User: What surface does this nanobody cover on its target, a WYL domain-containing protein from Sphingomonadales?

Target: MQQSPPDRRQTVETLSRAIAEWRMVNTTYNGEEMTLAPHQLFLRHDAMFVGAFNPGKNWRGPDDYRLSFFNLAGLGEVQIQTRGFRPLADYDGALPRPEDRSLFTLEPA

Starting nanobody: EVQLVESGGGLVQAGGSLRLSCVASGITSSLGSMAWYRQPPGNERDWVATILEDLELYADSVKGRFTVSRDNAKNTLYLQMNSLEPEDTATYYCWDPSRLIWGQGTLVTVSS

In silico complex, binder last:
Amino acid sequence: MQQSPPDRRQTVETLSRAIAEWRMVNTTYNGEEMTLAPHQLFLRHDAMFVGAFNPGKNWRGPDDYRLSFFNLAGLGEVQIQTRGFRPLADYDGALPRPEDRSLFTLEPA
Amino acid sequence: EVQLVESGGGLVQAGGSLRLSCVASGITSSLGSMAWYRQPPGNERDWVATILEDLELYADSVKGRFTVSRDNAKNTLYLQMNSLEPEDTATYYCWDPSRLIWGQGTLVTVSS
Repeated sequence: MQQSPPDRRQTVETLSRAIAEWRMVNTTYNGEEMTLAPHQLFLRHDAMFVGAFNPGKNWRGPDDYRLSFFNLAGLGEVQIQTRGFRPLADYDGALPRPEDRSLFTLEPA
Repeated sequence: EVQLVESGGGLVQAGGSLRLSCVASGITSSLGSMAWYRQPPGNERDWVATILEDLELYADSVKGRFTVSRDNAKNTLYLQMNSLEPEDTATYYCWDPSRLIWGQGTLVTVSS
């Protein structure tokens, strides 16, 4: 009949592990499949977000790479992958807004 | 302002145990998310464990042997290390990702 939504605790655990180990994740966001390189978790008021690089976007080149930000409420099941990633070369740990509160991040370069 | 100071490192025989502490000094409201990393001699810094709210996460190499915990009243992060192996030899650092600060490290040497 009804399925339980993805466990927020499980999602946070999986993303935090992927961030700590520099591993890609597969997931859906609002129903669309994607593979992401998660860099940071943060709170914006009561909502939790992951900042991640999406190599599947149509980037013009490495100089244009930037993080996208995904509300965890919109994520489907997150599956950590064996494929790794390197942090974006210019990653500095900055958050998108002054009110955002960092929860976890990979070490800035 | 805020500083992280690790302690508890030393020389220990394989199979032994150590407990590391990381004290946050200065004015702080809470520790939030905190992590332990280690840097083996001649190698890059590797993630060891993270405590995030009420979650405890561990690298595969230490799972079942190490336990991260904290005492918010003392602004102290702990790493209990059991069943130590020579491969655990490293300088251990605590990391505060919300403030982007590292401690200065404490050396753990595990002899066979």

Advisor: The surface in question takes in a helix near the target's N-terminus, along with a strand and loop near its C-terminus. All structures and binding effects here are computed predictions, not laboratory measurements. Residues are numbered sequentially along each chain, without an antibody numbering scheme.

User: Each trial is compared with the best design so far, the template. What does Leu52Ala do in the binder's CDR2?

Advisor: Predicted binding is weaker. Alanine removes most of a hydrophobic side chain, but neither version settles reliably on the target, so no lost contact can be named.

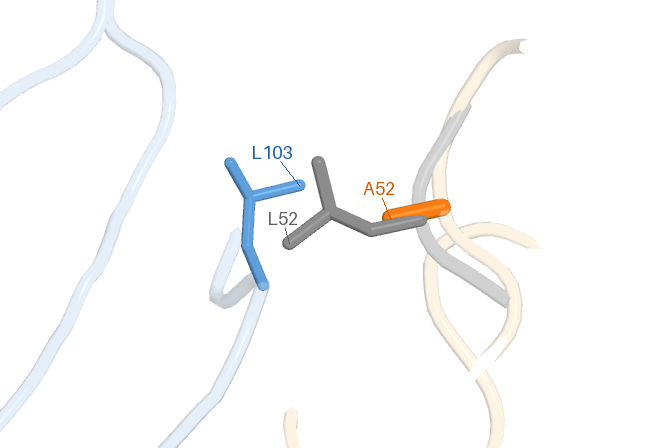
Leu52Ala near target Leu103, with the old binder overlaid on the new pose, the old side chain gray, the new orange and target residues blue. Each close-up shows one of several predicted models, with close polar atoms joined by dashes; the text follows the consensus of the predictions, so the two can differ.

User: And Leu52Arg?

Advisor: This change is predicted to be damaging. It replaces a hydrophobic side chain with a long, positive one, and the placement remains too uncertain to explain the result.

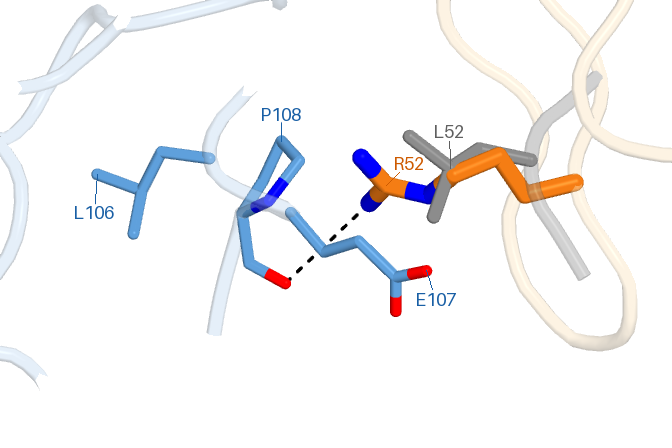
Leu52Arg near target Leu106, Glu107 and Pro108, with the old binder overlaid on the new pose.

User: What about Ser33Ala in CDR1?

Advisor: Predicted binding weakens. Alanine lacks serine's hydrogen-bonding hydroxyl, though neither model is dependable enough to identify a partner for it.

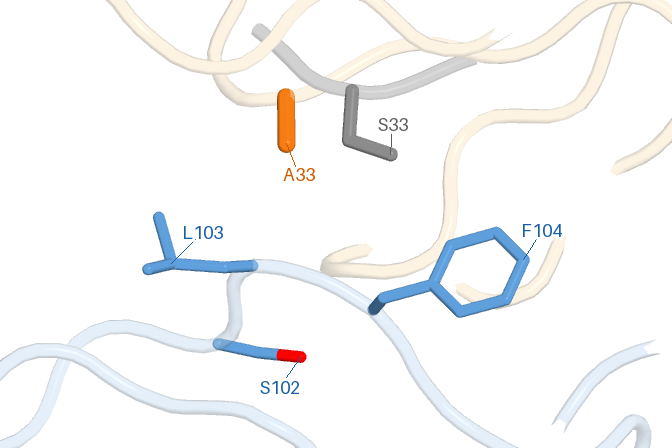
Ser33Ala near target Ser102, Leu103 and Phe104.

User: What if Gly32Ser in CDR1 joins Glu53Asp and Leu55Val in CDR2?

Advisor: Together they are predicted to be damaging. They restrict a flexible backbone position and shorten two side chains, but no trustworthy interface emerges and none can be singled out.

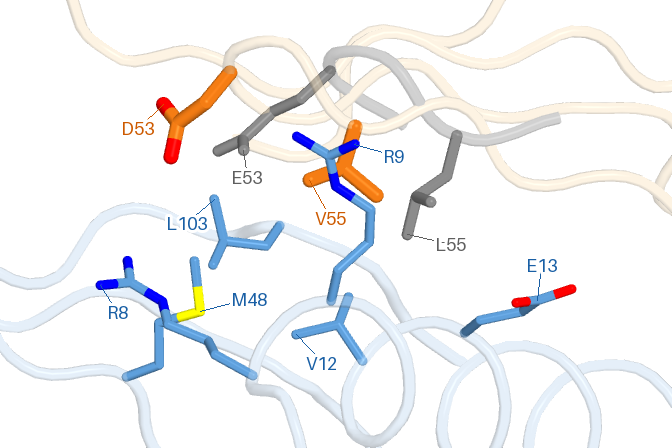
Leu55Val and Glu53Asp near target Arg9, Val12, Glu13 and Leu103.

User: How do Ser33Arg, Ala59Gly and Ser98Thr fare, one in each CDR?

Advisor: Predicted binding is weaker with this set. The binder still has no well-defined position, so contacts offer no explanation, and the starting design remains the template.

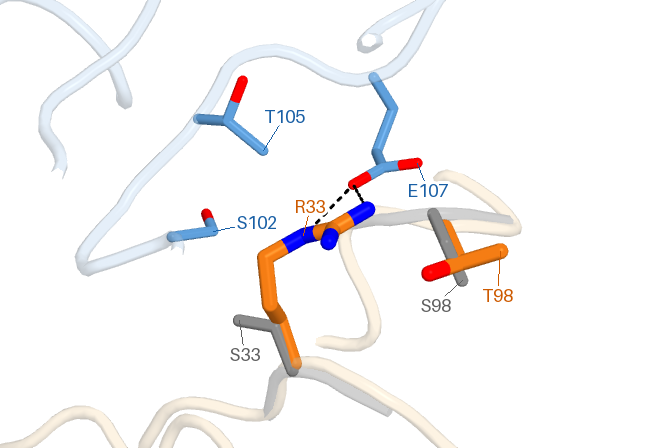
Ser33Arg and Ser98Thr near target Ser102, Thr105 and Glu107, with the old binder overlaid on the new pose.

User: And Tyr58Leu in CDR2?

Advisor: It is predicted to be tolerated, with no real gain, and is not kept. Where the placement was uncertain, the model now shows Leu58's backbone hydrogen-bonding to target Arg17, a contact that needs no particular side chain.

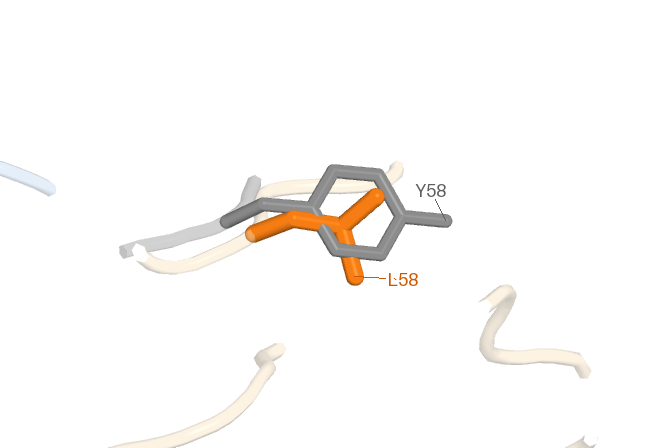
Tyr58Leu, with no target residue close enough to be drawn.

User: What does Ser98Glu do in CDR3?

Advisor: Predicted binding is stronger. Ser98 has no dependable contacts to compare, but Glu98 forms a salt bridge with target Arg101. Its longer, negative side chain plausibly helps locate the binder against that positive residue. Glu98 enters the template.

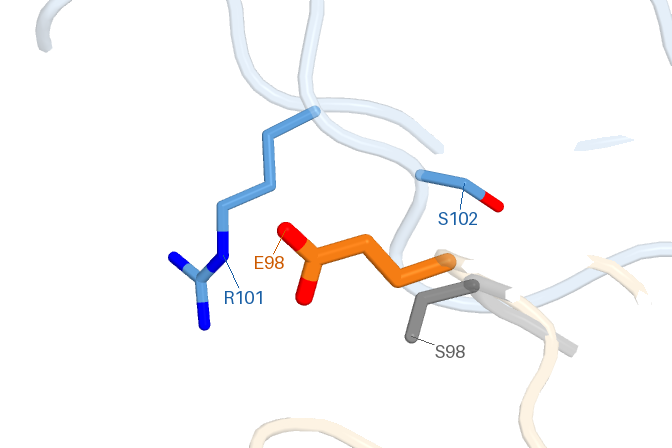
Ser98Glu near target Arg101 and Ser102.

User: And Leu57Ile in CDR2?

Advisor: This is predicted to be highly advantageous, and Ile57 is carried forward. Both side chains rest against Glu13 on the target helix. Elsewhere, binder framework residue Trp47 gains contact with target Arg17, while binder Leu55 loses Glu13 and Glu98 loses its salt bridge. Isoleucine branches closer to the backbone and may reseat the binder, but the contacts do not fully explain so large a gain.

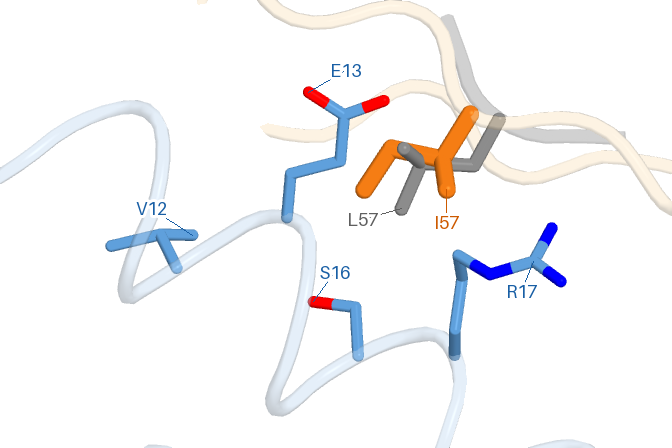
Leu57Ile near target Val12, Glu13, Ser16 and Arg17.

User: What happens with Leu52Asp?

Advisor: Predicted binding is far weaker. In the template, Leu52 lies against target Val12 and Leu103; with aspartate, the binder has no reliable placement. Burying a charge against that hydrophobic patch is probably costly. A need for nonpolar bulk would also fit the alanine and arginine results.

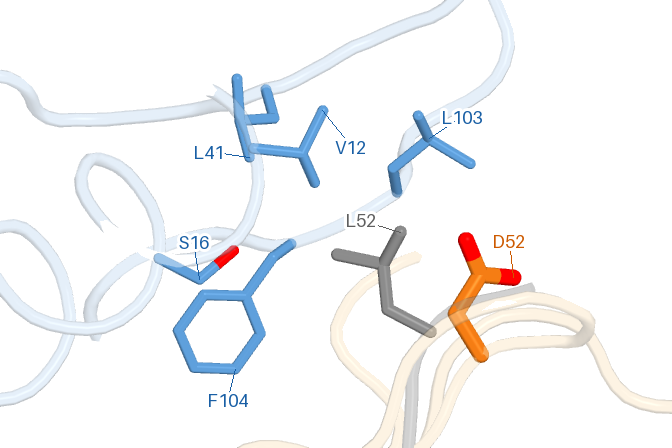
Leu52Asp overlaid on the template's pose, near target Val12, Leu103 and Phe104.

User: How about Leu55Tyr with Glu98Arg and Leu100Lys, the latter two in CDR3?

Advisor: The combination is predicted to be severely damaging. In the template, Leu55 contacts target Arg9 and Val12, Glu98 grazes Arg101 and Ser102, and Leu100 meets Pro108. The variant loses that defined arrangement. Arg98 could repel Arg101, tyrosine could crowd the helix, and lysine could suit the proline poorly, but these effects cannot be separated.

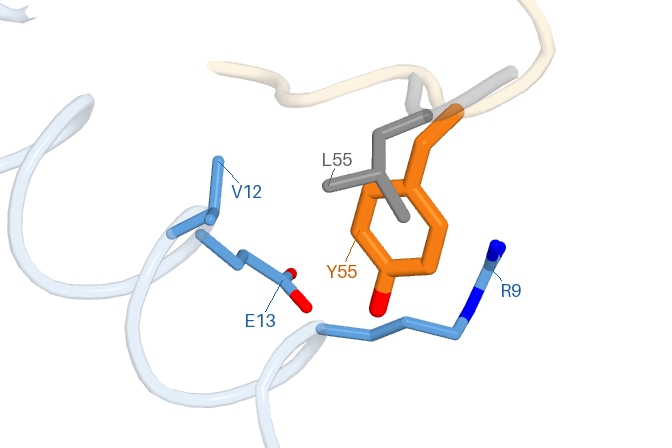
Leu55Tyr overlaid on the template's pose, near target Arg9, Val12 and Glu13.

User: And Ser33Met, Glu53Trp and Pro97Asn, spread across the CDRs?

Advisor: Predicted binding falls sharply. Template Ser33 hydrogen-bonds to the backbone of target Leu103, and Glu53 brushes Leu43 and Leu103. Pro97 lies against target Phe104 and makes a backbone hydrogen bond to Ser102. The variant cannot be placed with confidence. Losing the hydroxyl, adding bulk or losing the proline ring could each contribute.

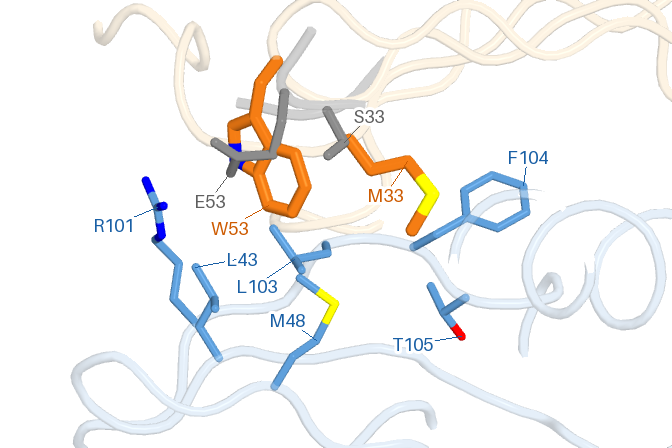
Glu53Trp and Ser33Met overlaid on the template's pose, near target Leu43, Leu103 and Phe104.

User: What about Ser30Glu and Gly32Leu in CDR1, together with Leu52Ile?

Advisor: Predicted binding is much stronger, and all three join the template. Ser30 and Gly32 have no lasting target contacts, whereas Glu30 makes a backbone hydrogen bond to target Arg101 and Leu32 nestles against Arg101 and Leu103. Ile52 keeps Leu103 but gives up Val12.

Elsewhere, binder Ile57 gains target Ser16, and Trp95 in CDR3 gains Phe104 and Thr105, while Tyr58 loses its backbone bond to Arg17. Fuller nonpolar coverage of the strand is a plausible cause, though this trial credits no single change.

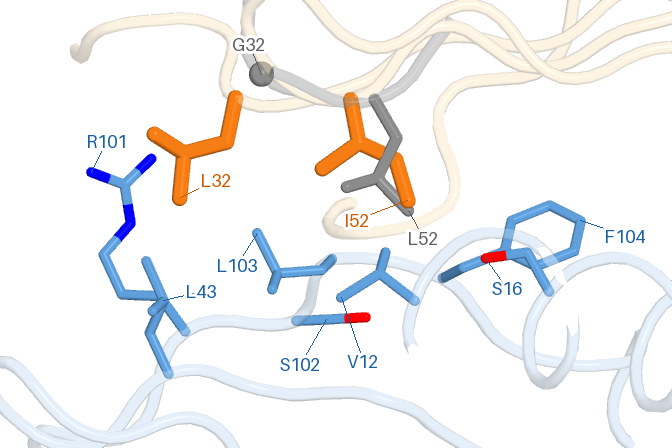
Leu52Ile and Gly32Leu near target Val12, Arg101, Leu103 and Phe104.

User: What does Pro97Gly do?

Advisor: It is predicted to be very damaging. Proline's contact with target Phe104 and its backbone bond to Ser102 give way to glancing contacts with Ser102 and Thr105. Binder Trp95 also loses Phe104 and Ile57 loses Ser16, although Tyr58 regains its bond to Arg17. The ring probably both covers the phenylalanine and holds CDR3 in shape, which glycine cannot do.

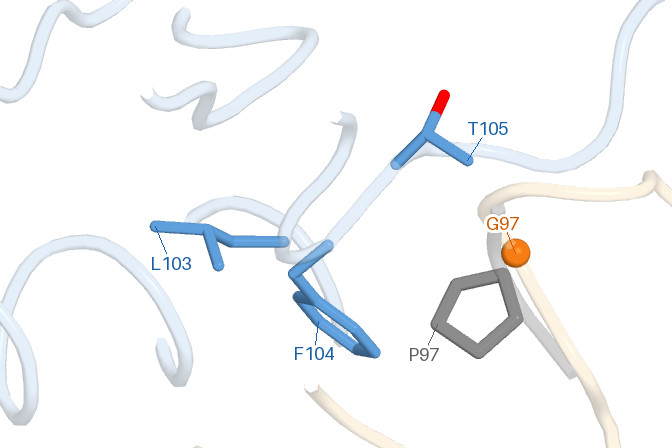
Pro97Gly near target Leu103, Phe104 and Thr105.

User: And Ser29Asn in CDR1?

Advisor: Predicted binding is about the same, so the template keeps serine. Both polar side chains only skim target Arg101, suggesting that this position is peripheral.

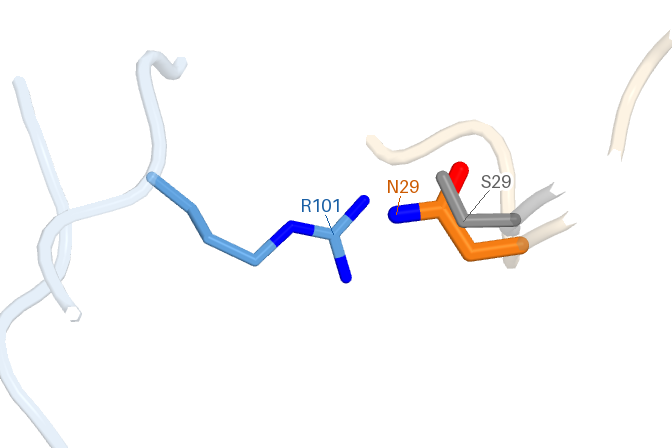
Ser29Asn near target Arg101.

User: What if Glu30Ser restores the original residue?

Advisor: The reversal is predicted to be tolerated, with no clear advantage, and Glu30 stays. Serine preserves the backbone hydrogen bond to target Arg101 and adds another hydrogen bond to it. Glutamate thus seems dispensable, pointing to Leu32, Ile52 or both as the source of the earlier gain.

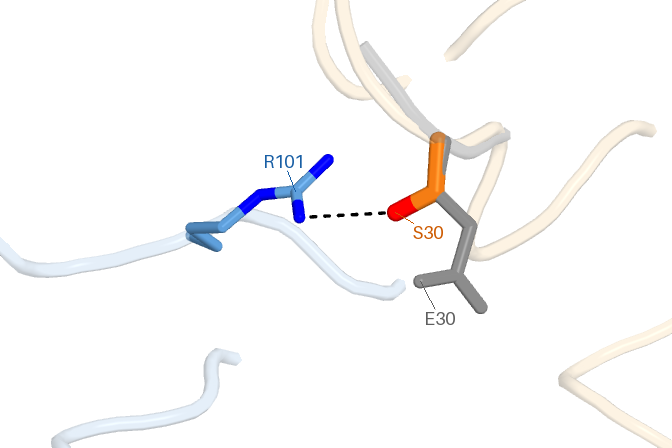
Glu30Ser near target Arg101.

User: How do Ser29Tyr, Leu55Phe and Leu100Lys do together?

Advisor: Predicted binding is much weaker. Tyr29, like serine, only skims target Arg101. Phe55 keeps Arg9 and Val12 but loses leucine's contact with Glu13. Lys100 leaves Pro108, hydrogen-bonding instead to the backbone of target Asp92 and Gly93.

The binder also loses the salt bridge from Asp54 to Arg9 and the hydrogen bonds from Pro97 to Ser102 and Trp102 to Glu107. New contacts with target Leu103, Glu107 and Pro108 apparently do not compensate. The interface seems to shift, but which change drives that is unclear.

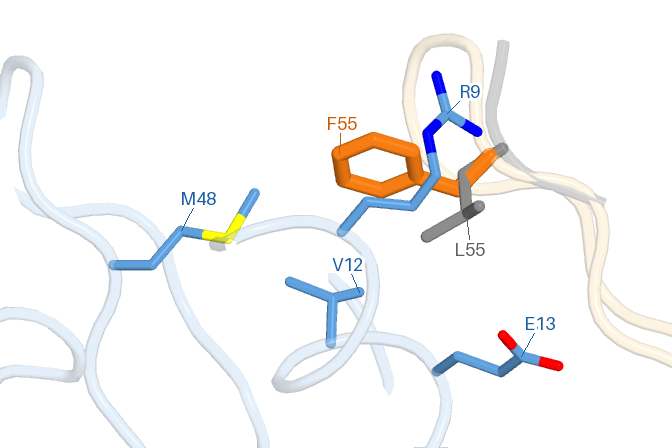
Leu55Phe near target Arg9, Val12 and Glu13.

User: And Ala59Arg in CDR2?

Advisor: Predicted binding is essentially unchanged, and alanine stays. Both residues make only marginal contact with target Glu21. The charges are now opposite, but no salt bridge appears.

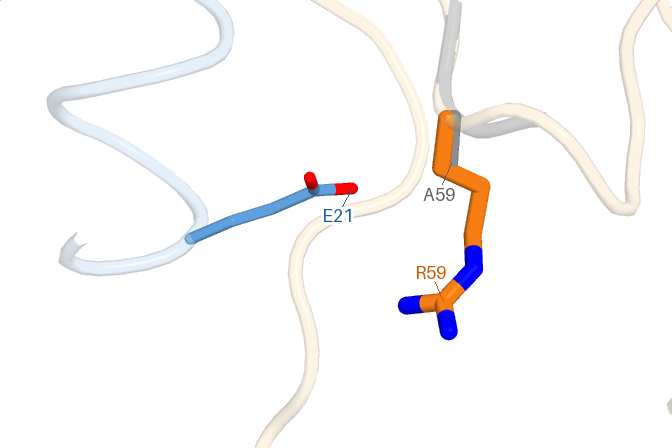
Ala59Arg near target Glu21.

User: Which design is best overall?

Advisor: It is the template carrying Ser30Glu, Gly32Leu, Leu52Ile, Leu57Ile and Ser98Glu. Its predicted binding is far stronger than the starting design's, and its interface is confidently modelled.

Final nanobody: EVQLVESGGGLVQAGGSLRLSCVASGITSELLSMAWYRQPPGNERDWVATIIEDLEIYADSVKGRFTVSRDNAKNTLYLQMNSLEPEDTATYYCWDPERLIWGQGTLVTVSS

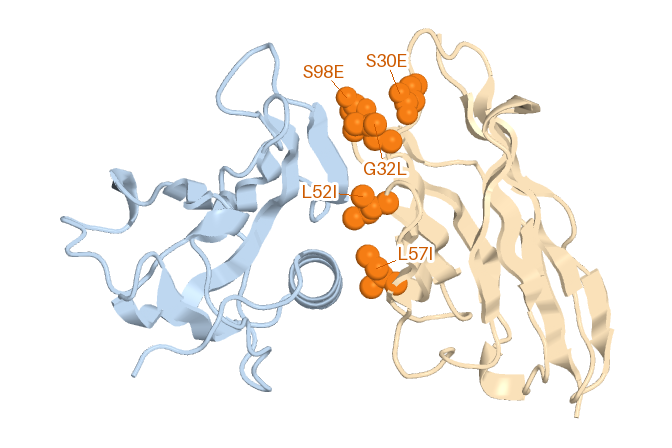
The whole final complex, with the target pale blue, the binder pale orange and side chains that differ from the start as orange spheres.

User: What does this target want from a binder?

Advisor: The predictions favor nonpolar coverage of the target's strand, supported by backbone hydrogen bonds. Binder Leu32 and Ile52 cover Leu103, while Thr50, Trp95 and Pro97 meet Phe104. Ser33 offers a small hydrogen-bonding side chain to the strand's backbone. On the neighboring loop, binder Leu100 meets Pro108 and Trp102 hydrogen-bonds to Glu107.

Along the target's helix, they favor aliphatic side chains, Leu55 and especially Ile57, beside framework Trp47. Acidic binder residues complement the target's arginines: Asp54 pairs with Arg9, Asp60 with Arg17, and Glu98, again bridged in the final model, with Arg101. Of those three, only position 98 is tested. Binder Lys63 and Arg99 remain close to like charges, with unknown effect.

The predictions disfavor charge or lost bulk at binder position 52, glycine at 97 and alanine at 33. Aromatics at 55, arginine at 98 and lysine at 100 are suspect, but appear only in combinations. Positions 29, 30, 58 and 59 accept the single changes tried with little predicted effect.